User: Which surface of Artemin a, from Percomorphaceae, does this antibody Fv cover?

Target: PKRPKGSASCRVEKRQTRVRELGLGYDSDEIVLFKYCVGSCRPARRNYDLALGALAARGAISARKVSGRPCCRPTRYETVSFMDARAMWQTIRWLSAADCGCVG

Starting design: VH: EVQLVQSGAEVKKPGESLRISCKGSGYTFTDYYMEWVRQMPGKGLEWMGDIDLYKGDTNYSPSFQGHVTISADKSISTAYLQWSSLKASDTAMYYCARANEVGGELGNYWGQGTLVTVSS VL: DIVMTQTPLSLPVTPGEPASISCKSSQSLYIPIYGRNGLTWYLQKPGQSPQLLIYWASTRASGVPDRFSGSGSGTDFTLKISRVEAEDVGVYYCQNPFFLPATFGQGTKLEIK

Predicted structure:
């Protein structure tokens, strides 16, 4: 796993999957390595976030109405290529996660 | 601010080599793909290919495979489009464009274009 | 290769009136795991580089006026301009950015008549 920004648990995981399972409409048994993001992120620590937290702690604003956490999302995507059922190469940009991080 | 600045216009003869450039600034160069688009005089846009600036992998349109080379020098945030032997039919405007993941504003930054004229 | 076919190729319009441009792809651009269509619209004004108008078939890019709207799914897509202004003249292109090669339509030239 990569050393993440904002959370030790936000990371890339890999899964071997059949192309037909990707939901792209290709009926192919070829196995690809699909990479995706798992995990969670700690609350953000920017001045905005700290101020928001202080106001929520005082009851000046409702804590449940605000978002205090970044999401674990791809920070880079990569291209996936495979052979379809007609023996034609297909290349789809940005289908798989290349790296993950906390966004937001 | 994000900018893509291309090298200046070129006038060449058939059979000559040429490399044109596209310099990115105002963003992390390697976080994005760079793509090249041809526009022949009076004609529409044609996707030529791209480069993953992080990994260095390239993809080419079949129409340009083997005719052009796409490359980059990350140390100076510059992408290149190169011909080893120009043809008169290469006369066109060439654009670079920044490209990135789905859900983002794909293609929202384009270079100003480089006019390449190839004539005998 | 996915062929992108635009109609009309030439579109003269009176200022203040609506305009509509069709883009049809030879293969579906729907991506089930995203639940969206990978279709992008550009405008190239005279003498300028292309500029992004719409992505994911219907999402306006930052700074694009709300008189521009995109719709459609699968193989059939439409760009509409509710009230054409003089600054809207140029050539409009649709593109498949995901299923390589990332082909463009032929372009639709919008002119003020």
């Amino acid at each position: 796993p990569k050393r993440p920004k904002g959370s030790a648990s936000c990371r890339v995981e890999k899964r071997q999957t059949r192309v037909r399972e990707l939901g792209l409409g290709y009926d192919s048994d070829e196995i690809v390595l699909f990479k995706y993001c798992v995990g969670s992120c700690r609350p953000a620590r920017r001045n905005y976030d700290l101020a928001l937290g202080a106001l929520a702690a005082r009851g000046a604003i409702s804590a449940r109405k605000v978002s205090g956490r970044p999401c674990c999302r791809p920070t880079r995507y990569e291209t996936v290529s495979f052979m379809d059922a007609r023996a034609m190469w297909q290349t789809i940009r940005w289908l798989s996660a290349a790296d993950c991080g906390c966004v937001g | 601010e994000v900018q893509l600045v291309q090298s200046g216009a070129e006038v060449k003869k058939p059979g000559e080599s040429l490399r044109i450039s596209c310099k990115g600034s105002g963003y992390t160069f390697t976080d994005y793909y760079m793509e090249w688009v041809r526009q022949m005089p009076g004609k529409g846009l044609e996707w030529m290919g791209d480069i993953d600036l992080y990994k260095g992998d390239t993809n080419y349109s079949p129409s340009f495979q083997g005719h052009v080379t796409i490359s980059a020098d990350k140390s100076i945030s510059t992408a290149y489009l190169q011909w080893s032997s120009l043809k008169a039919s290469d006369t066109a405007m060439y654009y670079c464009a920044r490209a990135n993941e789905v859900g983002g504003e794909l293609g929202n930054y384009w270079g100003q274009g480089t006019l390449v004229t190839v004539s005998s | 290769d996915i062929v992108m076919t635009q109609t009309p190729l030439s579109l003269p319009v009176t200022p203040g009136e609506p305009a509509s441009i069709s883009c049809k792809s030879s293969q579906s651009l729907y991506i089930p795991i995203y639940g969206r269509n990978g279709l992008t619209w550009y405008l190239q004004k005279p003498g300028q580089s292309p500029q992004l108008l719409i992505y994911w078939a219907s999402t306006r890019a930052s700074g694009v006026p709300d008189r521009f709207s995109g719709s459609g799914s699968g193989t059939d897509f439409t760009l509409k301009i509710s009230r054409v202004e003089a600054e809207d003249v140029g050539v409009y292109y649709c593109q498949n950015p995901f299923f390589l090669p990332a082909t463009f339509g032929q372009g639709t030239k919008l002119e003020i008549k």

Advisor: It covers the target's strand residues Thr91 to Arg93, neighbouring Trp94, the stretch from Arg76 to Thr79 and the loop from Gly23 to Tyr26. Numbering is sequential along each chain. The structures are predicted, and every effect on binding is computed from a model's assessment of the interface rather than measured.

User: What does the first trial, heavy-chain Asp50 to Leu with light-chain Ile31 to Ser, do?

Advisor: It gives a large predicted loss. Asp50 forms a salt bridge with target Arg93, while Ile31 only grazes target Leu24. The variant has no reliable pose, but the missing charge is a plausible cause.

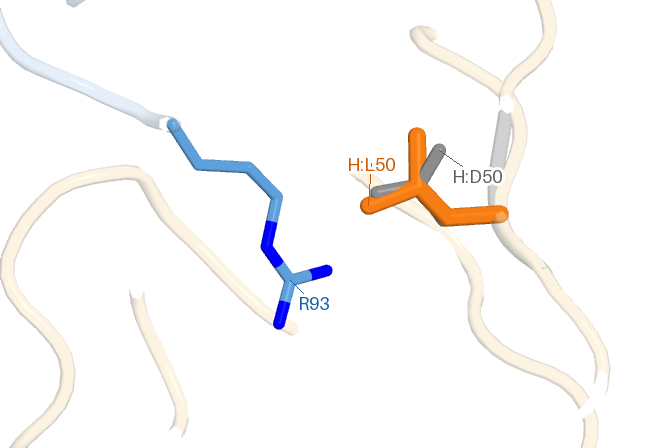
Heavy-chain Asp50 to Leu, overlaid on the baseline pose near target Arg93, with the old side chain gray, the new orange and target residues blue. In every panel, a dashed line is a polar contact in that particular model; the discussion ignores those that don't recur across predictions.

User: And light-chain Phe98 to Leu with Leu100 to Trp?

Advisor: The predicted effect is strongly negative. These residues make backbone hydrogen bonds with target Arg93 and Thr91, respectively, and Phe98 lies against target Trp94. Reshaping their side chains may disturb that pairing, though the new pose is uncertain.

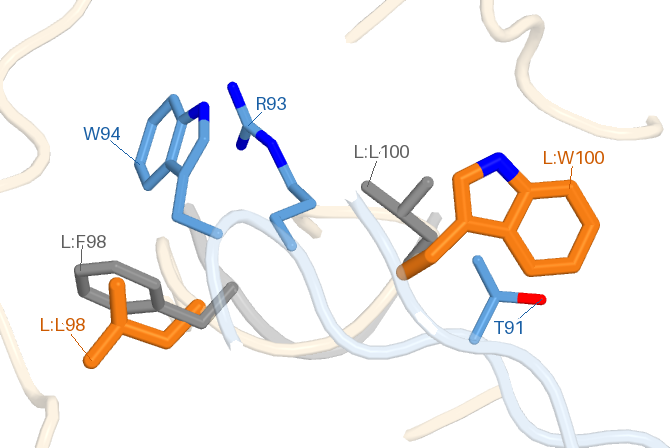
Light-chain Phe98 to Leu and Leu100 to Trp, with target Thr91, Arg93 and Trp94.

User: What about heavy-chain Tyr33 to Val with Asp50 to Phe?

Advisor: That is a predicted loss, without a dependable pose. Tyr33 hydrogen-bonds to target Thr79 and rests against Arg93 and Trp94. Valine lacks its hydroxyl and reach, and phenylalanine cannot form Asp50's salt bridge, so either could matter.

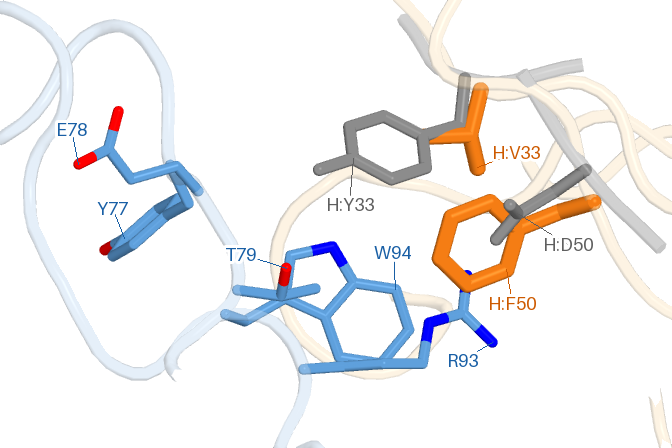
Heavy-chain Tyr33 to Val and Asp50 to Phe, with target Thr79, Arg93 and Trp94.

User: Light-chain Leu100 to Lys alone?

Advisor: A large predicted loss follows. Leucine nestles against target Thr91 and Arg93. Lysine's placement is unresolved, but a positive charge beside that arginine is probably unfavorable.

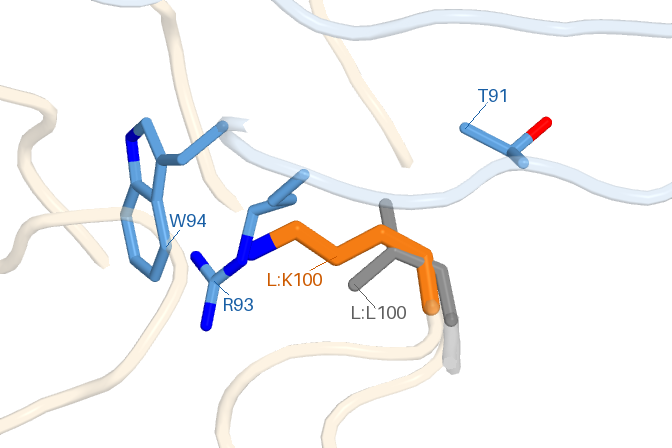
Light-chain Leu100 to Lys, overlaid on the baseline pose near target Thr91 and Arg93.

User: How does heavy-chain Asn100 to Asp with light-chain Phe98 to Tyr fare?

Advisor: The predicted effect is sharply negative. Asn100 skims target Trp94, and Phe98 presses against it. An added charge or hydroxyl might suit that ring's surroundings poorly, but no trustworthy pose shows why.

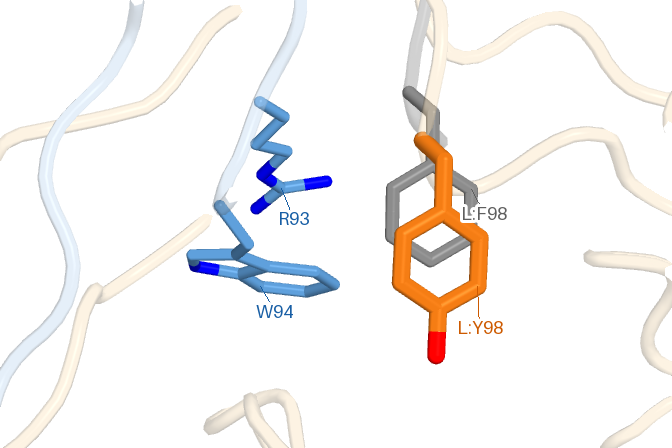
Light-chain Phe98 to Tyr, with target Arg93 and Trp94.

User: Heavy-chain Asp50 to Ile with Leu106 to Ala?

Advisor: The pair brings a large predicted loss and an uncertain pose. Isoleucine cannot balance target Arg93's charge. Leu106 has no consistent target contact, though shrinking it could affect its own loop.

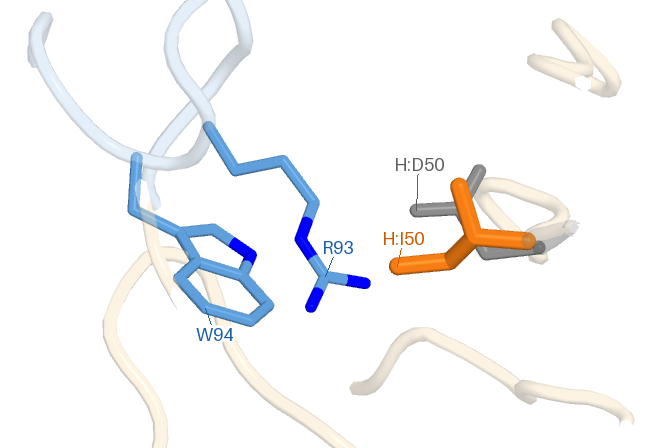
Heavy-chain Asp50 to Ile, overlaid on the baseline pose near target Arg93 and Trp94.

User: What happens with heavy-chain Tyr54 to Ile and light-chain Leu100 to Val?

Advisor: Predicted binding is essentially unchanged. Isoleucine still touches target Arg76, and valine keeps the backbone bond to target Thr91 and the packing against Thr91 and Arg93. These aliphatic side chains seem adequate, but the starting design remains the baseline.

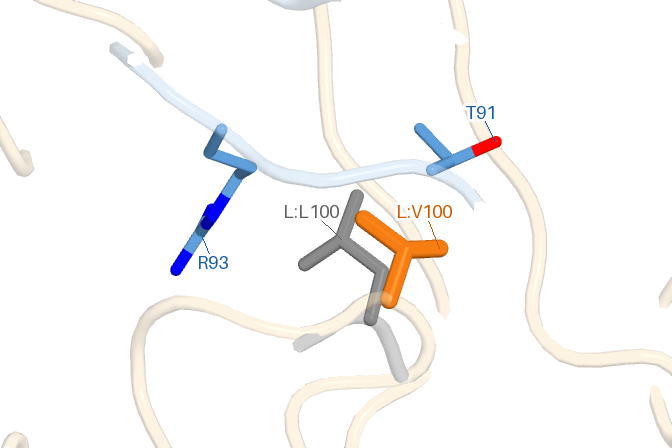
Light-chain Leu100 to Val, with target Thr91 and Arg93.

User: And light-chain Pro32 to Asp with Ile33 to Met?

Advisor: The predicted effect is negative, and the pose is doubtful. Pro32 sits against target Gly23 and Leu24, while Ile33 brushes target Leu22 and Leu95. Aspartate may be a poor match for this nonpolar patch.

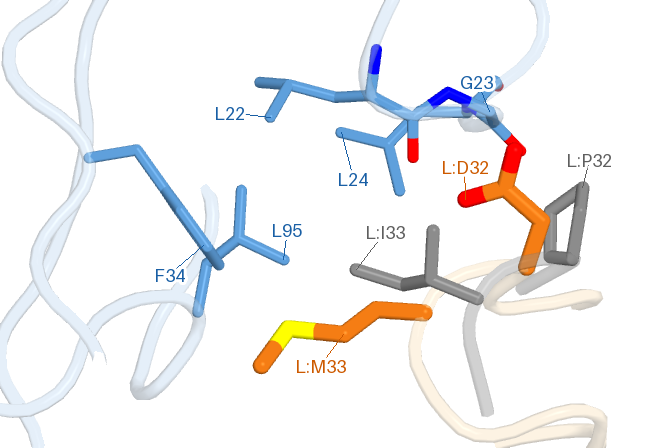
Light-chain Pro32 to Asp and Ile33 to Met, overlaid on the baseline pose near target Leu22, Gly23, Leu24 and Leu95.

User: Light-chain Phe98 to Trp with Leu100 to Phe?

Advisor: This trial yields a large predicted loss. Both side chains grow where the binder's backbone meets target Thr91 and Arg93. Crowding is possible, although the variant cannot be placed reliably.

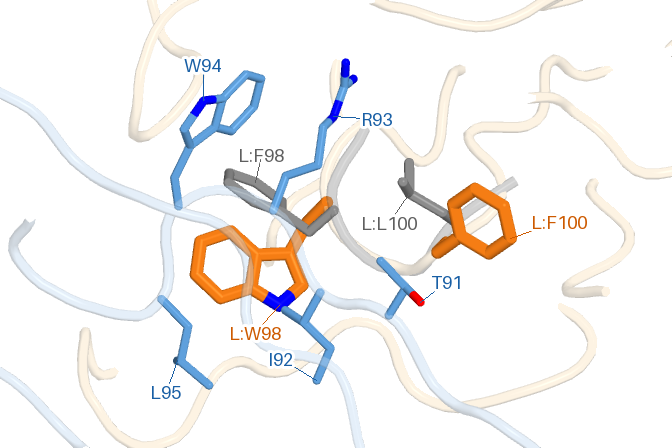
Light-chain Phe98 to Trp and Leu100 to Phe, overlaid on the baseline pose along target Thr91 to Leu95.

User: What about light-chain Gln27 to Phe?

Advisor: It gives a predicted gain. Glutamine hardly reaches target Tyr26, whereas phenylalanine lies across Leu24, Gly25 and Tyr26. Its flat, nonpolar ring probably covers that loop better. This becomes the baseline.

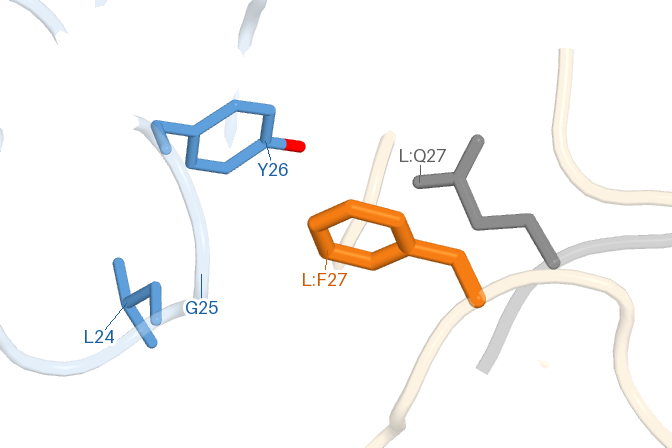
Light-chain Gln27 to Phe, with target Leu24, Gly25 and Tyr26.

User: Then heavy-chain Tyr33 to Trp with Glu101 to Asn?

Advisor: The predicted effect is strongly positive. Tryptophan gives up the hydrogen bond to target Thr79 but packs against Thr79, Arg93 and Trp94. Glu101 touches target Trp94 in the baseline, while asparagine meets Tyr77. Heavy-chain Trp47 also gains contact with Arg93. The broader ring may help, but the replacements share the credit, and both carry forward.

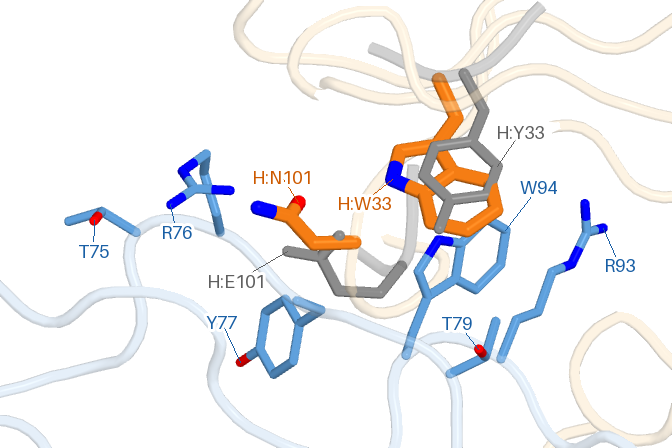
Heavy-chain Tyr33 to Trp and Glu101 to Asn, with target Tyr77, Thr79, Arg93 and Trp94.

User: Light-chain Phe27 to Leu with Tyr34 to Leu?

Advisor: A large predicted loss results. Leu27 keeps target Tyr26 but loses Leu24 and Gly25. Leu34 touches target Leu95 but cannot make tyrosine's hydrogen bond to the Trp94 backbone. Heavy-chain Lys55 also loses its salt bridge with target Glu78, suggesting a wider shift.

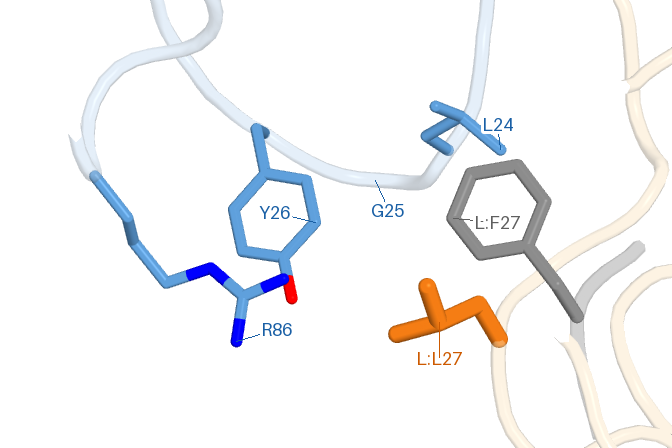
Light-chain Phe27 to Leu, with target Leu24, Gly25 and Tyr26.

User: How about heavy-chain Asp50 to Gly with light-chain Phe99 to Met?

Advisor: The predicted effect is negative. Glycine gives up the salt bridge to target Arg93, and methionine keeps target Ile92 but loses Leu24 and Tyr26. Heavy-chain Trp33, Trp47 and Lys55 also lose contact with target Thr79, Arg93 and Glu78, respectively, so the interface appears to loosen.

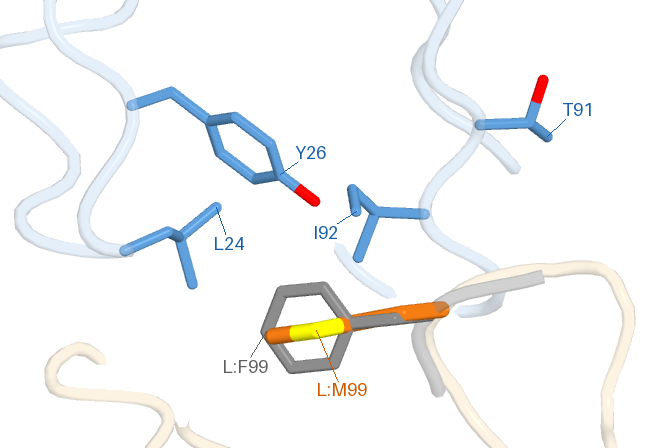
Light-chain Phe99 to Met, with target Leu24, Tyr26 and Ile92.

User: Light-chain Phe99 to His with Leu100 to Phe?

Advisor: Together they produce a large predicted loss. Histidine adds a hydrogen bond to target Tyr26 but leaves Leu24. Phe100 keeps its hold on target Thr91, yet both it and heavy-chain Trp33 lose Arg93. The new bond apparently cannot offset the lost packing.

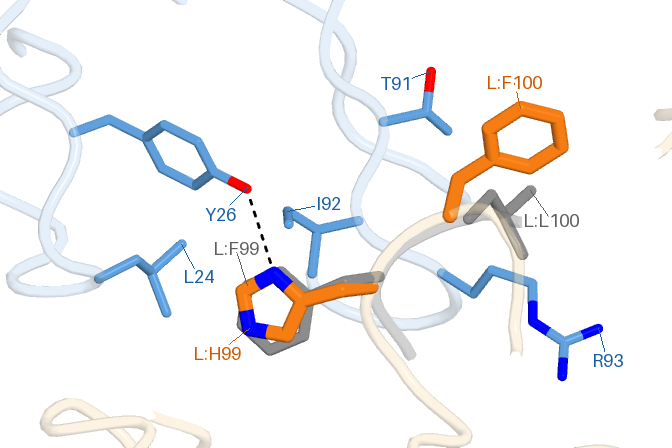
Light-chain Phe99 to His and Leu100 to Phe, with target Leu24, Tyr26, Thr91 and Arg93.

User: And heavy-chain Val102 to Pro with light-chain Ile33 to Val?

Advisor: This is a predicted gain. In the baseline, Val102 touches target Tyr77, while proline reaches both Tyr77 and Trp94. Light-chain position 33 contacts target Phe34 before and after. Proline may steady its loop against the aromatic rings, though its effect is not isolated. Both replacements join the baseline.

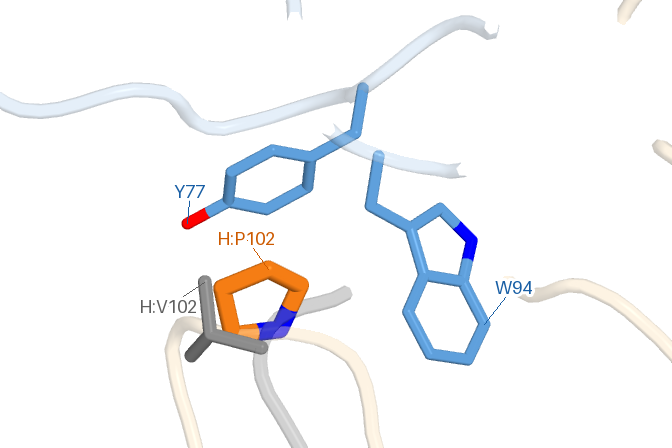
Heavy-chain Val102 to Pro, with target Tyr77 and Trp94.

User: What does heavy-chain Ala99 to Thr do?

Advisor: The predicted effect is neutral. Either residue rests against target Trp94, so the extra bulk seems tolerated without adding anything. Alanine stays.

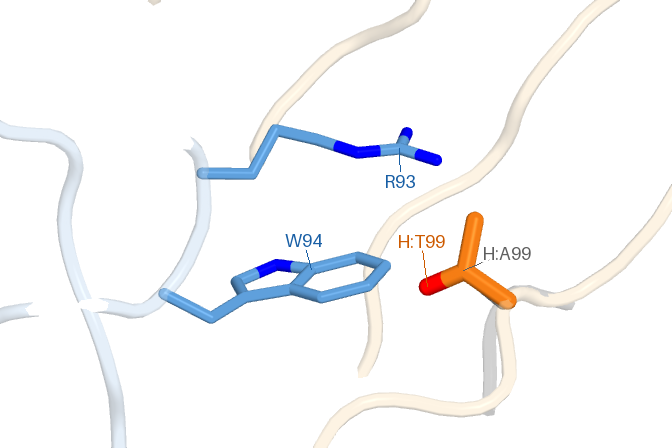
Heavy-chain Ala99 to Thr, with target Arg93 and Trp94.

User: Which design is best overall?

Advisor: The one carrying heavy-chain Trp33, Asn101 and Pro102 with light-chain Phe27 and Val33. It shows a large predicted gain over the start, with a confidently modelled interface.

Final design: VH: EVQLVQSGAEVKKPGESLRISCKGSGYTFTDYWMEWVRQMPGKGLEWMGDIDLYKGDTNYSPSFQGHVTISADKSISTAYLQWSSLKASDTAMYYCARANNPGGELGNYWGQGTLVTVSS VL: DIVMTQTPLSLPVTPGEPASISCKSSFSLYIPVYGRNGLTWYLQKPGQSPQLLIYWASTRASGVPDRFSGSGSGTDFTLKISRVEAEDVGVYYCQNPFFLPATFGQGTKLEIK

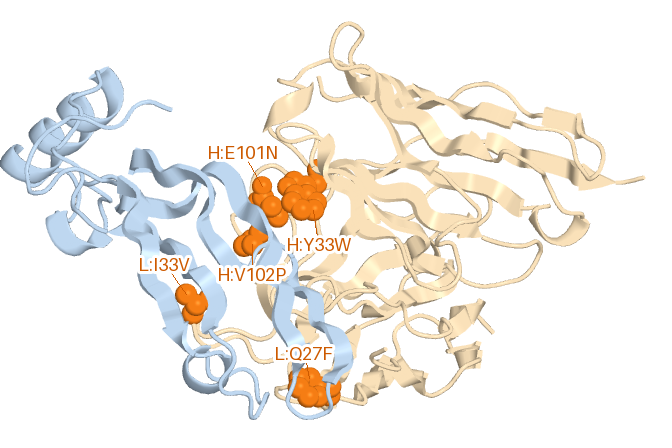
The final complex, with the target pale blue, the binder pale orange and side chains that differ from the start as orange spheres.

User: What does this target want from a binder?

Advisor: The predictions favor acidic residues at heavy-chain positions 35 and 50 for target Arg93, and lysine at 55 for target Glu78. Around target Tyr77 and Trp94, they favor heavy-chain Trp33, Asn101 and Pro102, with light-chain Tyr34 bonding to the Trp94 backbone.

Light-chain residues 97 to 100 hold the target's strand through backbone hydrogen bonds, preferably with phenylalanine at 98 and leucine or valine at 100. Target Leu24 to Tyr26 suits nonpolar cover from light-chain Phe27, Pro32 and Phe99.

The clearest thing to avoid is lysine at light-chain 100. The predictions also disfavor bulky rings there, replacing light-chain Phe98 or Phe99, and removing heavy-chain Asp50's charge, though those cautions rest on paired replacements.